Designing a minibinder against a Devosia lysozyme inhibitor

How can one small protein complement a surface that is greasy, polar and charged at once? The target, the membrane-bound inhibitor of C-type lysozyme from Devosia, presents aromatic side chains and an arginine on its strands, flanked by an acidic loop and a loop containing serine and glycine.

Target sequence: MNARFAGPALLAFCLAPCAAFADSGQVELTTAGEFQQTKVTYDCGDNGSLDVSYVNADPNFLAVVPVSGETQPLVFASVLSGSGVRYAAGKYVWWSTGNTANLYDTTQDDNAPALLSCTQK

Starting binder: SLARMSPEQRAIVAKVEAKAARGEELTPLELVKIQLAFPRENAENLAKQPPVEVRRIPADDSEPGYELVMVRFADGSVGFLLQPTEEARRAAQ

Computed backbone of the complex, before any changes:
């Protein structure tokens, strides 16, 4: 004996509320090497502590970086670098060198300082 | 192929040359913008032909032991490299 009373009004409500829900998705990264995910905690001075997750799935190298004013951490992808490792997401660059890392906004004047200057804890 | 620089790339080269002539250092944000504006294609040119001009430019000390090197090719294209300074090369011997 079923006790379901899913009338047409309930179906209409489900259709409308479904349009209001946020979507999610997943991306699978394939690598011939080892998959590595490492969280690094940085001291950014007056800007406090910052947790950055690095994903190494050769040939894909990502940095997941919280950026002030963004509702979720941004996914940065590695770009060509001569020294250190640079990661880009939109206008932002996360430049990691040794135990230091800086966040830059490439839309700012050439003389603008980094948005963040951080040292690995 | 015949390398063409965009207006943005030409402006960057002109700024680098002007700062080099004045003995000024590049800022960290200038270094970032140079690296983004001159992608891996310029390294491909380095492998194919010798440069016709090489200029070494001092940069902010965000990358100690390295200097920015601007290379110009006969086809008018420009590439940027980070290379160890002479001091850093000697220390590694």
């Amino acid at each position: 004996m079923n006790a379901r009373f899913a009338g047409p009004a309930l179906l209409a409500f489900c259709l409308a509320p479904c349009a209001a829900f946020a979507d999610s998705g997943q991306v699978e990264l394939t690598t011939a090497g080892e998959f590595q995910q490492t969280k690094v905690t940085y001291d950014c001075g007056d800007n406090g502590s910052l947790d950055v997750s690095y994903v190494n799935a050769d040939p894909n190298f990502l940095a997941v970086v919280p950026v002030s004013g963004e509702t979720q951490p941004l996914v940065f992808a590695s770009v060509l670098s001569g020294s250190g490792v640079r990661y880009a997401a939109g206008k932002y660059v996360w430049w990691s060198t040794g135990n230091t890392a800086n966040l830059y906004d490439t839309t700012q004047d050439d003389n603008a300082p980094a948005l963040l200057s951080c040292t690995q804890k | 192929s015949l390398a063409r620089m965009s207006p943005e790339q030409r402006a960057i080269v002109a700024k680098v040359e002007a700062k080099a002539a004045r003995g000024e250092e590049l800022t960290p944000l200038e270094l970032v913008k140079i690296q983004l504006a001159f992608p891996r294609e310029n390294a491909e040119n380095l492998a194919k032909q010798p440069p016709v001009e090489v200029r070494r430019i001092p940069a902010d000390d965000s990358e100690p032991g390295y200097e920015l090197v601007m290379v110009r090719f006969a086809d008018g294209s420009v590439g940027f490299l980070l290379q160890p300074t002479e001091e850093a090369r000697r220390a590694a011997q």

Every structure and outcome described here is computed, and none is measured. The starting binder lays its second helix across target Val93, Trp95, Tyr104 and Thr106. Each trial edits the parent, meaning the best design so far. Residues belong to the binder unless marked as the target's.

1. Problem: How does Leu82Glu, in the third strand, fare? Solution: The calculation favors it. Leu82 only rests against target Gly82. Glutamate keeps that contact, hydrogen-bonds to the same residue's backbone and forms a salt bridge with target Arg86. An acid probably suits these polar, positively charged surroundings better than a hydrocarbon. The edit is carried forward.

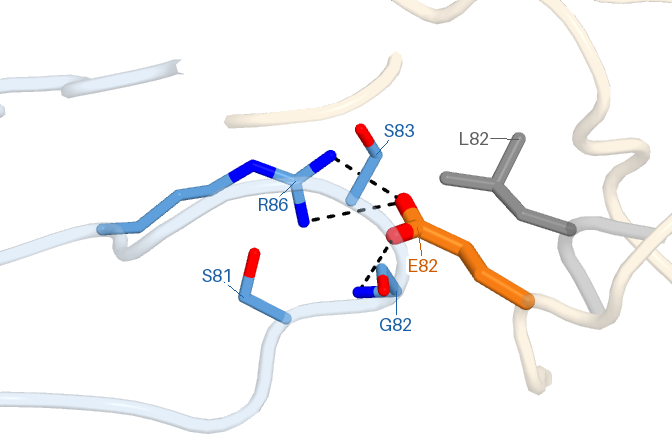
Leu82Glu, with the old side chain gray, the new one orange, and target Ser81, Gly82, Ser83 and Arg86 blue. Each close-up shows one of several predicted models, with close polar atoms joined by dashes; a bond that most other predictions lack is treated as absent in the text.

2. Problem: What comes of Leu29Met + Glu30Arg in the second helix? Solution: The pair is favored and joins the parent. Glu30 puts a negative charge beside target Asp110, whereas arginine forms a salt bridge with it. Methionine still touches target Tyr104 and Asp110, and exchanges target Thr106 and Gln108 for Asp105. Elsewhere, Glu41, Asp61 and Glu63 gain contacts. Relief of charge repulsion is a plausible cause, although neither edit is tested alone.

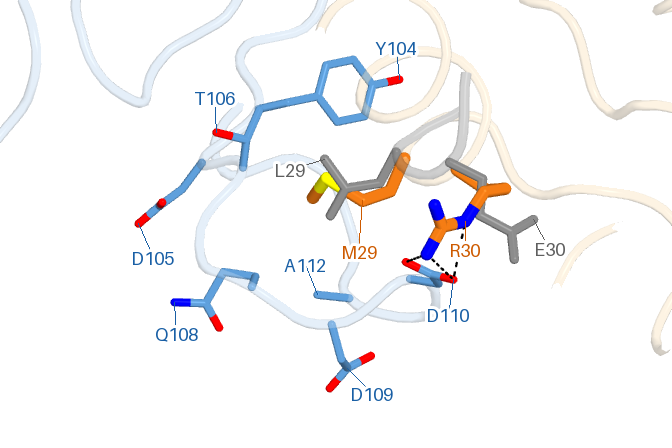
Leu29Met + Glu30Arg near target Tyr104, Asp105, Thr106 and Asp110.

3. Problem: How does Ser62Thr + Glu82Asp compare with the parent? Solution: It is disfavored. Loop residue Ser62 touches target Trp95 and hydrogen-bonds to target Thr97, while threonine merely grazes target Ser83. Asp82 preserves the salt bridge and bonds to the backbone of target Ser83, but Glu41 and Asp61 lose contacts. The cost may lie in the loop, though either edit could be responsible.

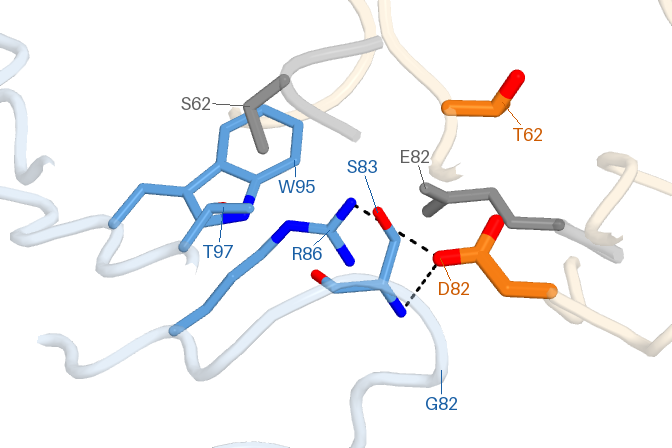
Ser62Thr + Glu82Asp with target Ser83, Arg86, Trp95 and Thr97.

4. Problem: What does Pro28Tyr do at the start of the second helix? Solution: The calculation strongly disfavors it. Proline sits against target Tyr104, but with tyrosine the binder cannot be placed reliably. Proline's compact, rigid ring may both start the helix and fit where a large aromatic cannot.

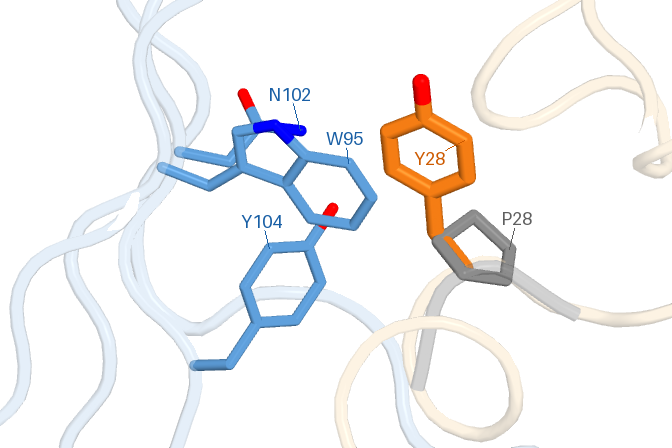
Pro28Tyr beside target Trp95, Asn102 and Tyr104.

5. Problem: What follows from Pro28Leu + Leu31Ile in the same helix? Solution: This combination is disfavored. Leu28 keeps the contact with target Tyr104 and reaches target Trp95, while position 31 loses its steady hold on that tryptophan. Contacts made by Glu41, Asp61 and Glu63 also disappear, suggesting a shift of the binder that cannot be assigned to one edit.

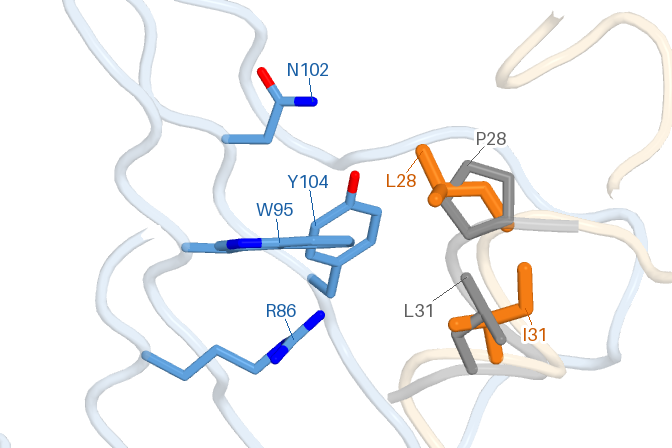
Pro28Leu + Leu31Ile near target Arg86, Trp95 and Tyr104.

6. Problem: How does Leu31Lys fare? Solution: It is strongly disfavored by the calculation. Leucine lies against target Trp95, and the lysine variant yields no dependable arrangement of the complex. A likely reason is the cost of bringing a charge into a hydrophobic contact.

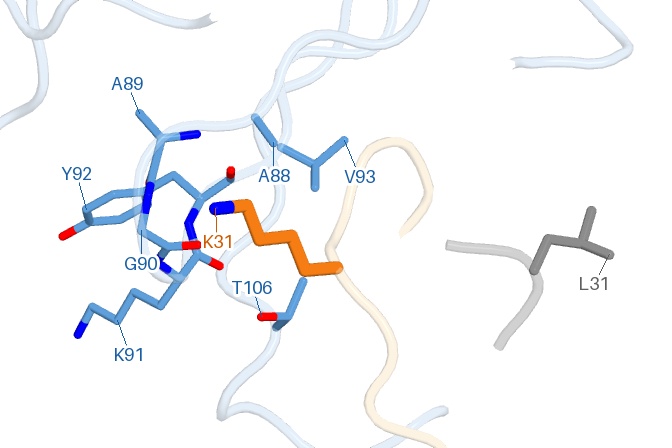
Leu31Lys laid onto the parent's pose, with target Ala88 through Val93 and Thr106.

7. Problem: What is the effect of Asp61Ser in the binder's loop? Solution: The calculation is essentially indifferent, and the parent stays. Aspartate hydrogen-bonds to target Ser83 and touches target Trp95, whereas serine only brushes the former. Arg40, Glu41 and Glu63 also lose some packing, so these contacts appear dispensable.

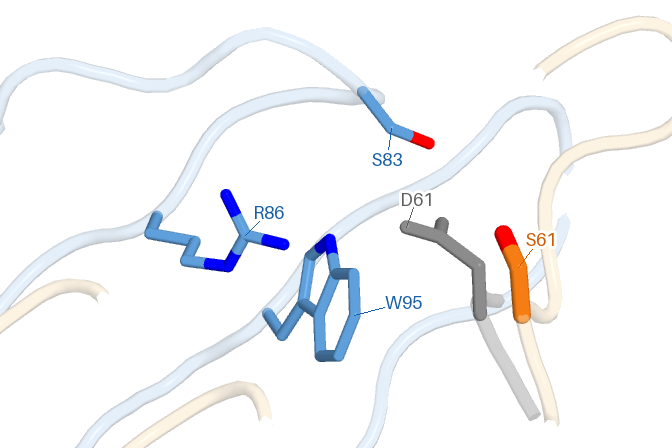
Asp61Ser with target Ser83, Arg86 and Trp95.

8. Problem: What happens with Glu63Leu, further along that loop? Solution: The edit is favored and carried forward. Glutamate touches target Ser83 and Thr97 and bonds to the backbone of target Gly84. Leucine instead settles against target Trp95. Covering this broad aromatic ring apparently outweighs the losses, which include the Asp61 hydrogen bond and the contact of Val32 with target Tyr104.

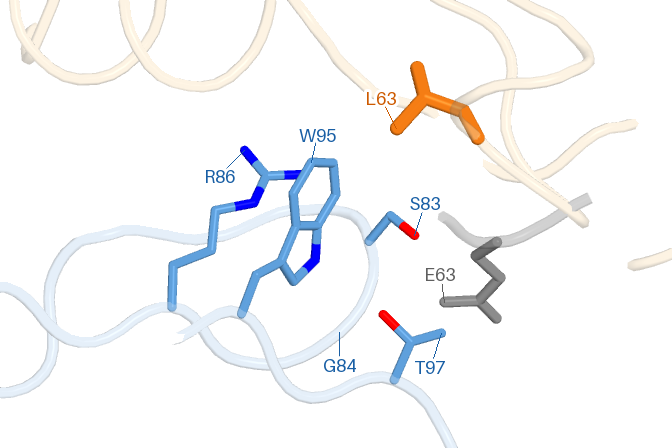
Glu63Leu among target Ser83, Gly84, Trp95 and Thr97.

9. Problem: How do the loop edits Pro39Gln + Leu63Glu fare together? Solution: They are strongly disfavored. Position 39 goes from skimming target Leu80 to packing against target Val79. Glu63 still touches target Trp95 and adds a salt bridge to target Arg86 and a bond to the backbone of target Ser83, which Glu82 loses. Undoing trial 8 probably contributes, but the contacts do not explain so large a drop.

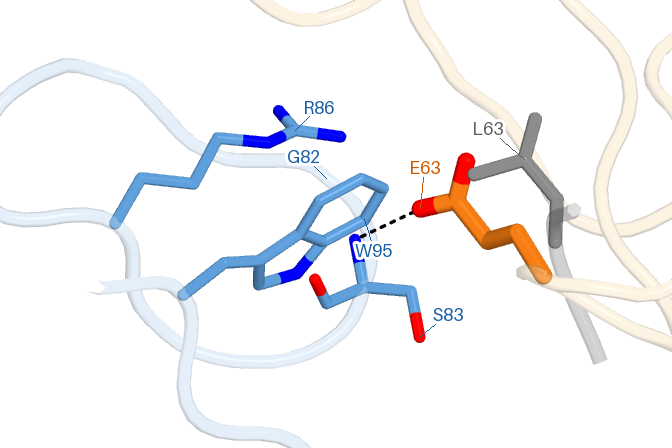
Leu63Glu beside target Gly82, Ser83, Arg86 and Trp95.

10. Problem: What results from Val32Met + Tyr66Phe, in the second helix and second strand? Solution: The calculation disfavors the pair. Methionine retains valine's contacts with target Val93 and Trp95 and adds target Tyr104. Phenylalanine, like tyrosine, lies against target Gly82 and Ser83. Thr27 and Met29 gain packing too, so the contacts leave this outcome unexplained.

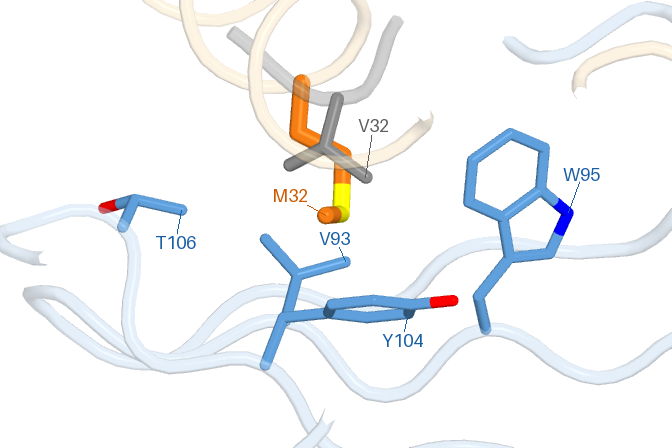
Val32Met with target Val93, Trp95, Tyr104 and Thr106.

11. Problem: How does Leu36Tyr, late in the second helix, compare? Solution: It is neither favored nor disfavored, so leucine remains. Tyrosine preserves the packing against target Val93 and Thr106, reaches target Ala88, and hydrogen-bonds to the backbone of target Gly90 and Tyr92. The ring evidently fits, but its new bonds may only repay the cost of displacing water.

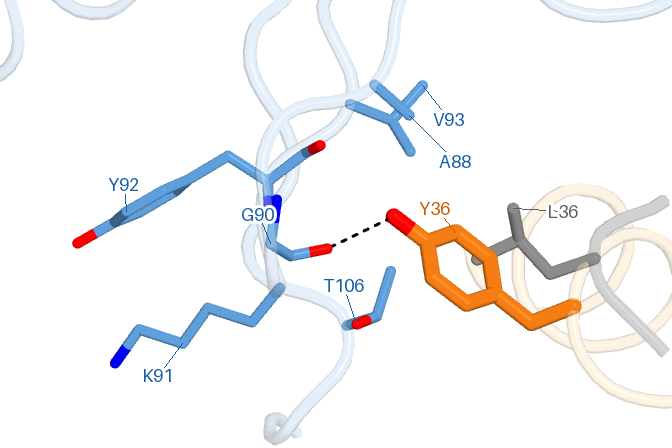
Leu36Tyr near target Ala88, Gly90, Tyr92, Val93 and Thr106.

12. Problem: What does Leu31Phe do? Solution: This edit is disfavored. Both side chains lie against target Trp95, so a change of partner cannot explain the result. The larger, flat ring may fit less comfortably than a branched aliphatic group.

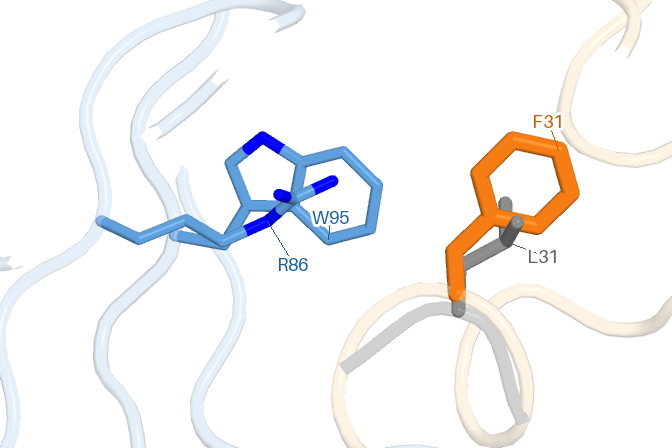
Leu31Phe beside target Arg86 and Trp95.

13. Problem: What comes of Gln35Glu + Leu36His in the second helix? Solution: Together they are disfavored. Glutamine hydrogen-bonds to target Arg86 and the backbone of target Leu80. Glutamate forms a salt bridge with the arginine but, lacking an amide donor, gives up the backbone bond. Histidine loses leucine's packing against target Val93 and Thr106 and scarcely reaches target Gly90. Either loss could matter.

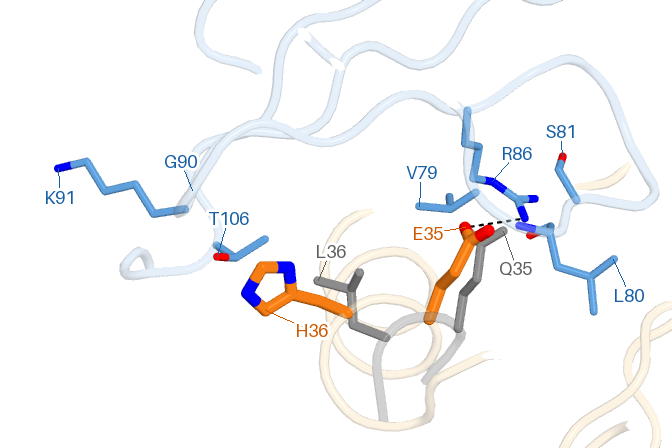
Gln35Glu + Leu36His with target Val79, Leu80, Arg86, Gly90 and Thr106.

14. Problem: How does Leu31Phe + Ser62Asn fare? Solution: The calculation disfavors it by a wide margin. Position 31 now only grazes target Trp95, and position 62 loses its faint contact with that ring. Since phenylalanine alone costs less in the same parent, asparagine seems to add a penalty, at least in this combination.

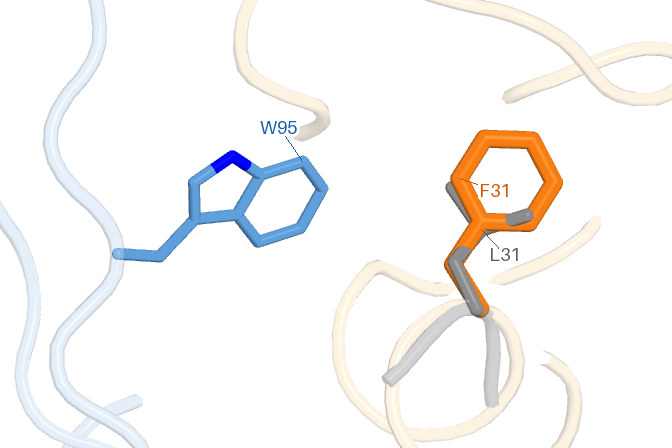
Leu31Phe with target Trp95.

15. Problem: What is the effect of Leu31Ile alone? Solution: It is favored by the calculation and enters the parent. Isoleucine meets target Trp95 just as leucine does, so the gain may reflect a finer match of shape. This casts suspicion on Pro28Leu in trial 5, although the parent there also differs at position 63.

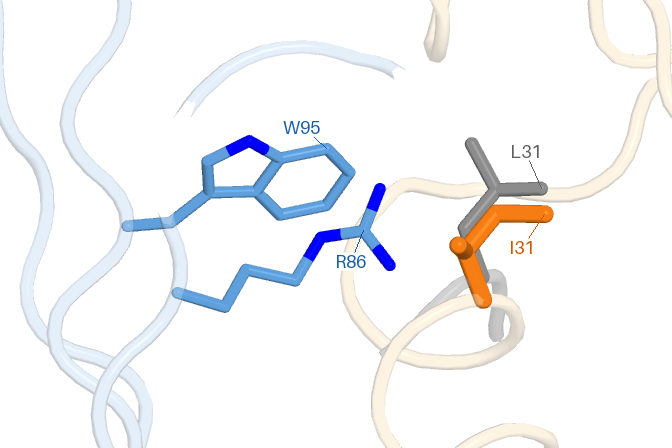
Leu31Ile beside target Arg86 and Trp95.

16. Problem: What happens with Ser62Trp in the loop? Solution: The calculation disfavors it. Serine lightly touches target Trp95, and tryptophan manages only glancing contact with target Ser83 and Trp95. Its large ring probably stays exposed, with little packing in return.

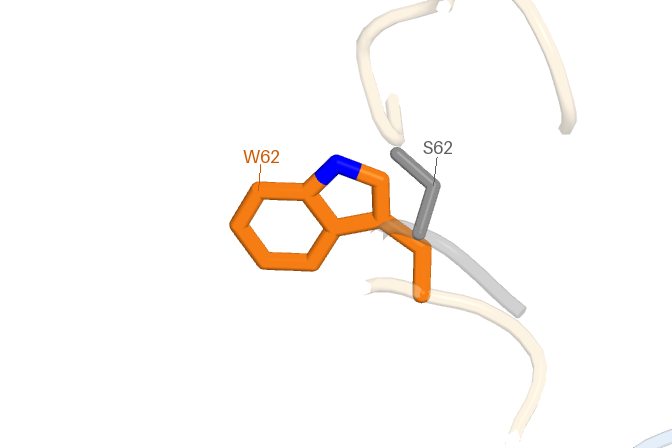
Ser62Trp, with no target residue close enough to be drawn.

17. Problem: How does Thr27His, just before the second helix, compare? Solution: It is disfavored. Threonine nestles against target Asp110 and hydrogen-bonds to its backbone, while histidine only skims target Asp110, Asn111 and Ala112. Losing that bond probably outweighs the contact Val32 gains with target Tyr104.

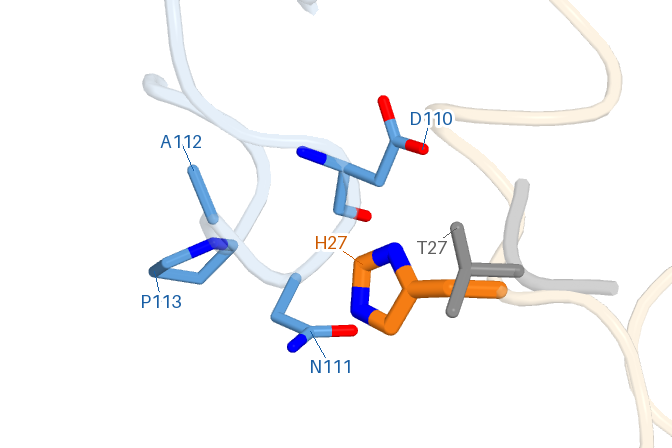
Thr27His near target Asp110, Asn111, Ala112 and Pro113.

The best design comes from trial 15 and carries Leu29Met + Glu30Arg + Leu31Ile + Glu63Leu + Leu82Glu. The calculation strongly favors it over the start and predicts its interface with confidence.

Final binder: SLARMSPEQRAIVAKVEAKAARGEELTPMRIVKIQLAFPRENAENLAKQPPVEVRRIPADDSLPGYELVMVRFADGSVGFLEQPTEEARRAAQ

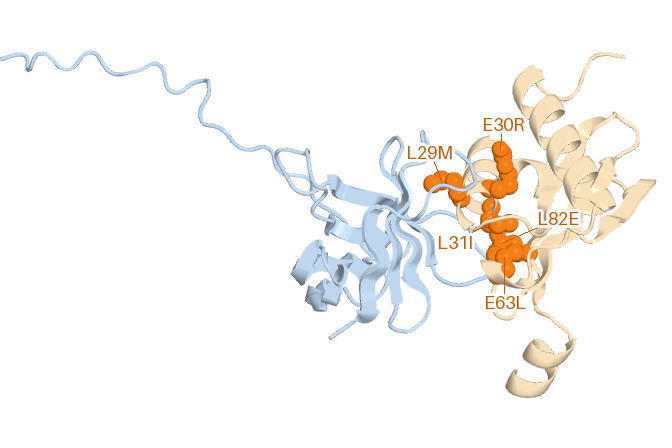
The final complex, with the target pale blue, the binder pale orange and side chains that differ from the start as orange spheres.

What does this target want from a binder? The predictions favor aliphatic packing over its strands: Ile31, Val32 and Leu63 on target Trp95, Pro28 and Met29 on target Tyr104, and Leu36 on target Val93 and Thr106, where tyrosine serves about equally well.

Around this center, they favor complementary charges and hydrogen bonds to the target's backbone. Lys15, Arg30 and Lys33 pair with target Asp110, while Thr27 bonds to its backbone. Glu82 and neutral Gln35 engage target Arg86 and, with Tyr66, the backbone of the target loop from Leu80 to Ser83.

The predictions argue against lysine or phenylalanine at binder position 31, tyrosine at 28, histidine at 27, tryptophan at 62, and glutamate at 63 and probably at 30. Additional contacts alone do not ensure better predicted binding: the shape and chemistry of each side chain appear to matter more.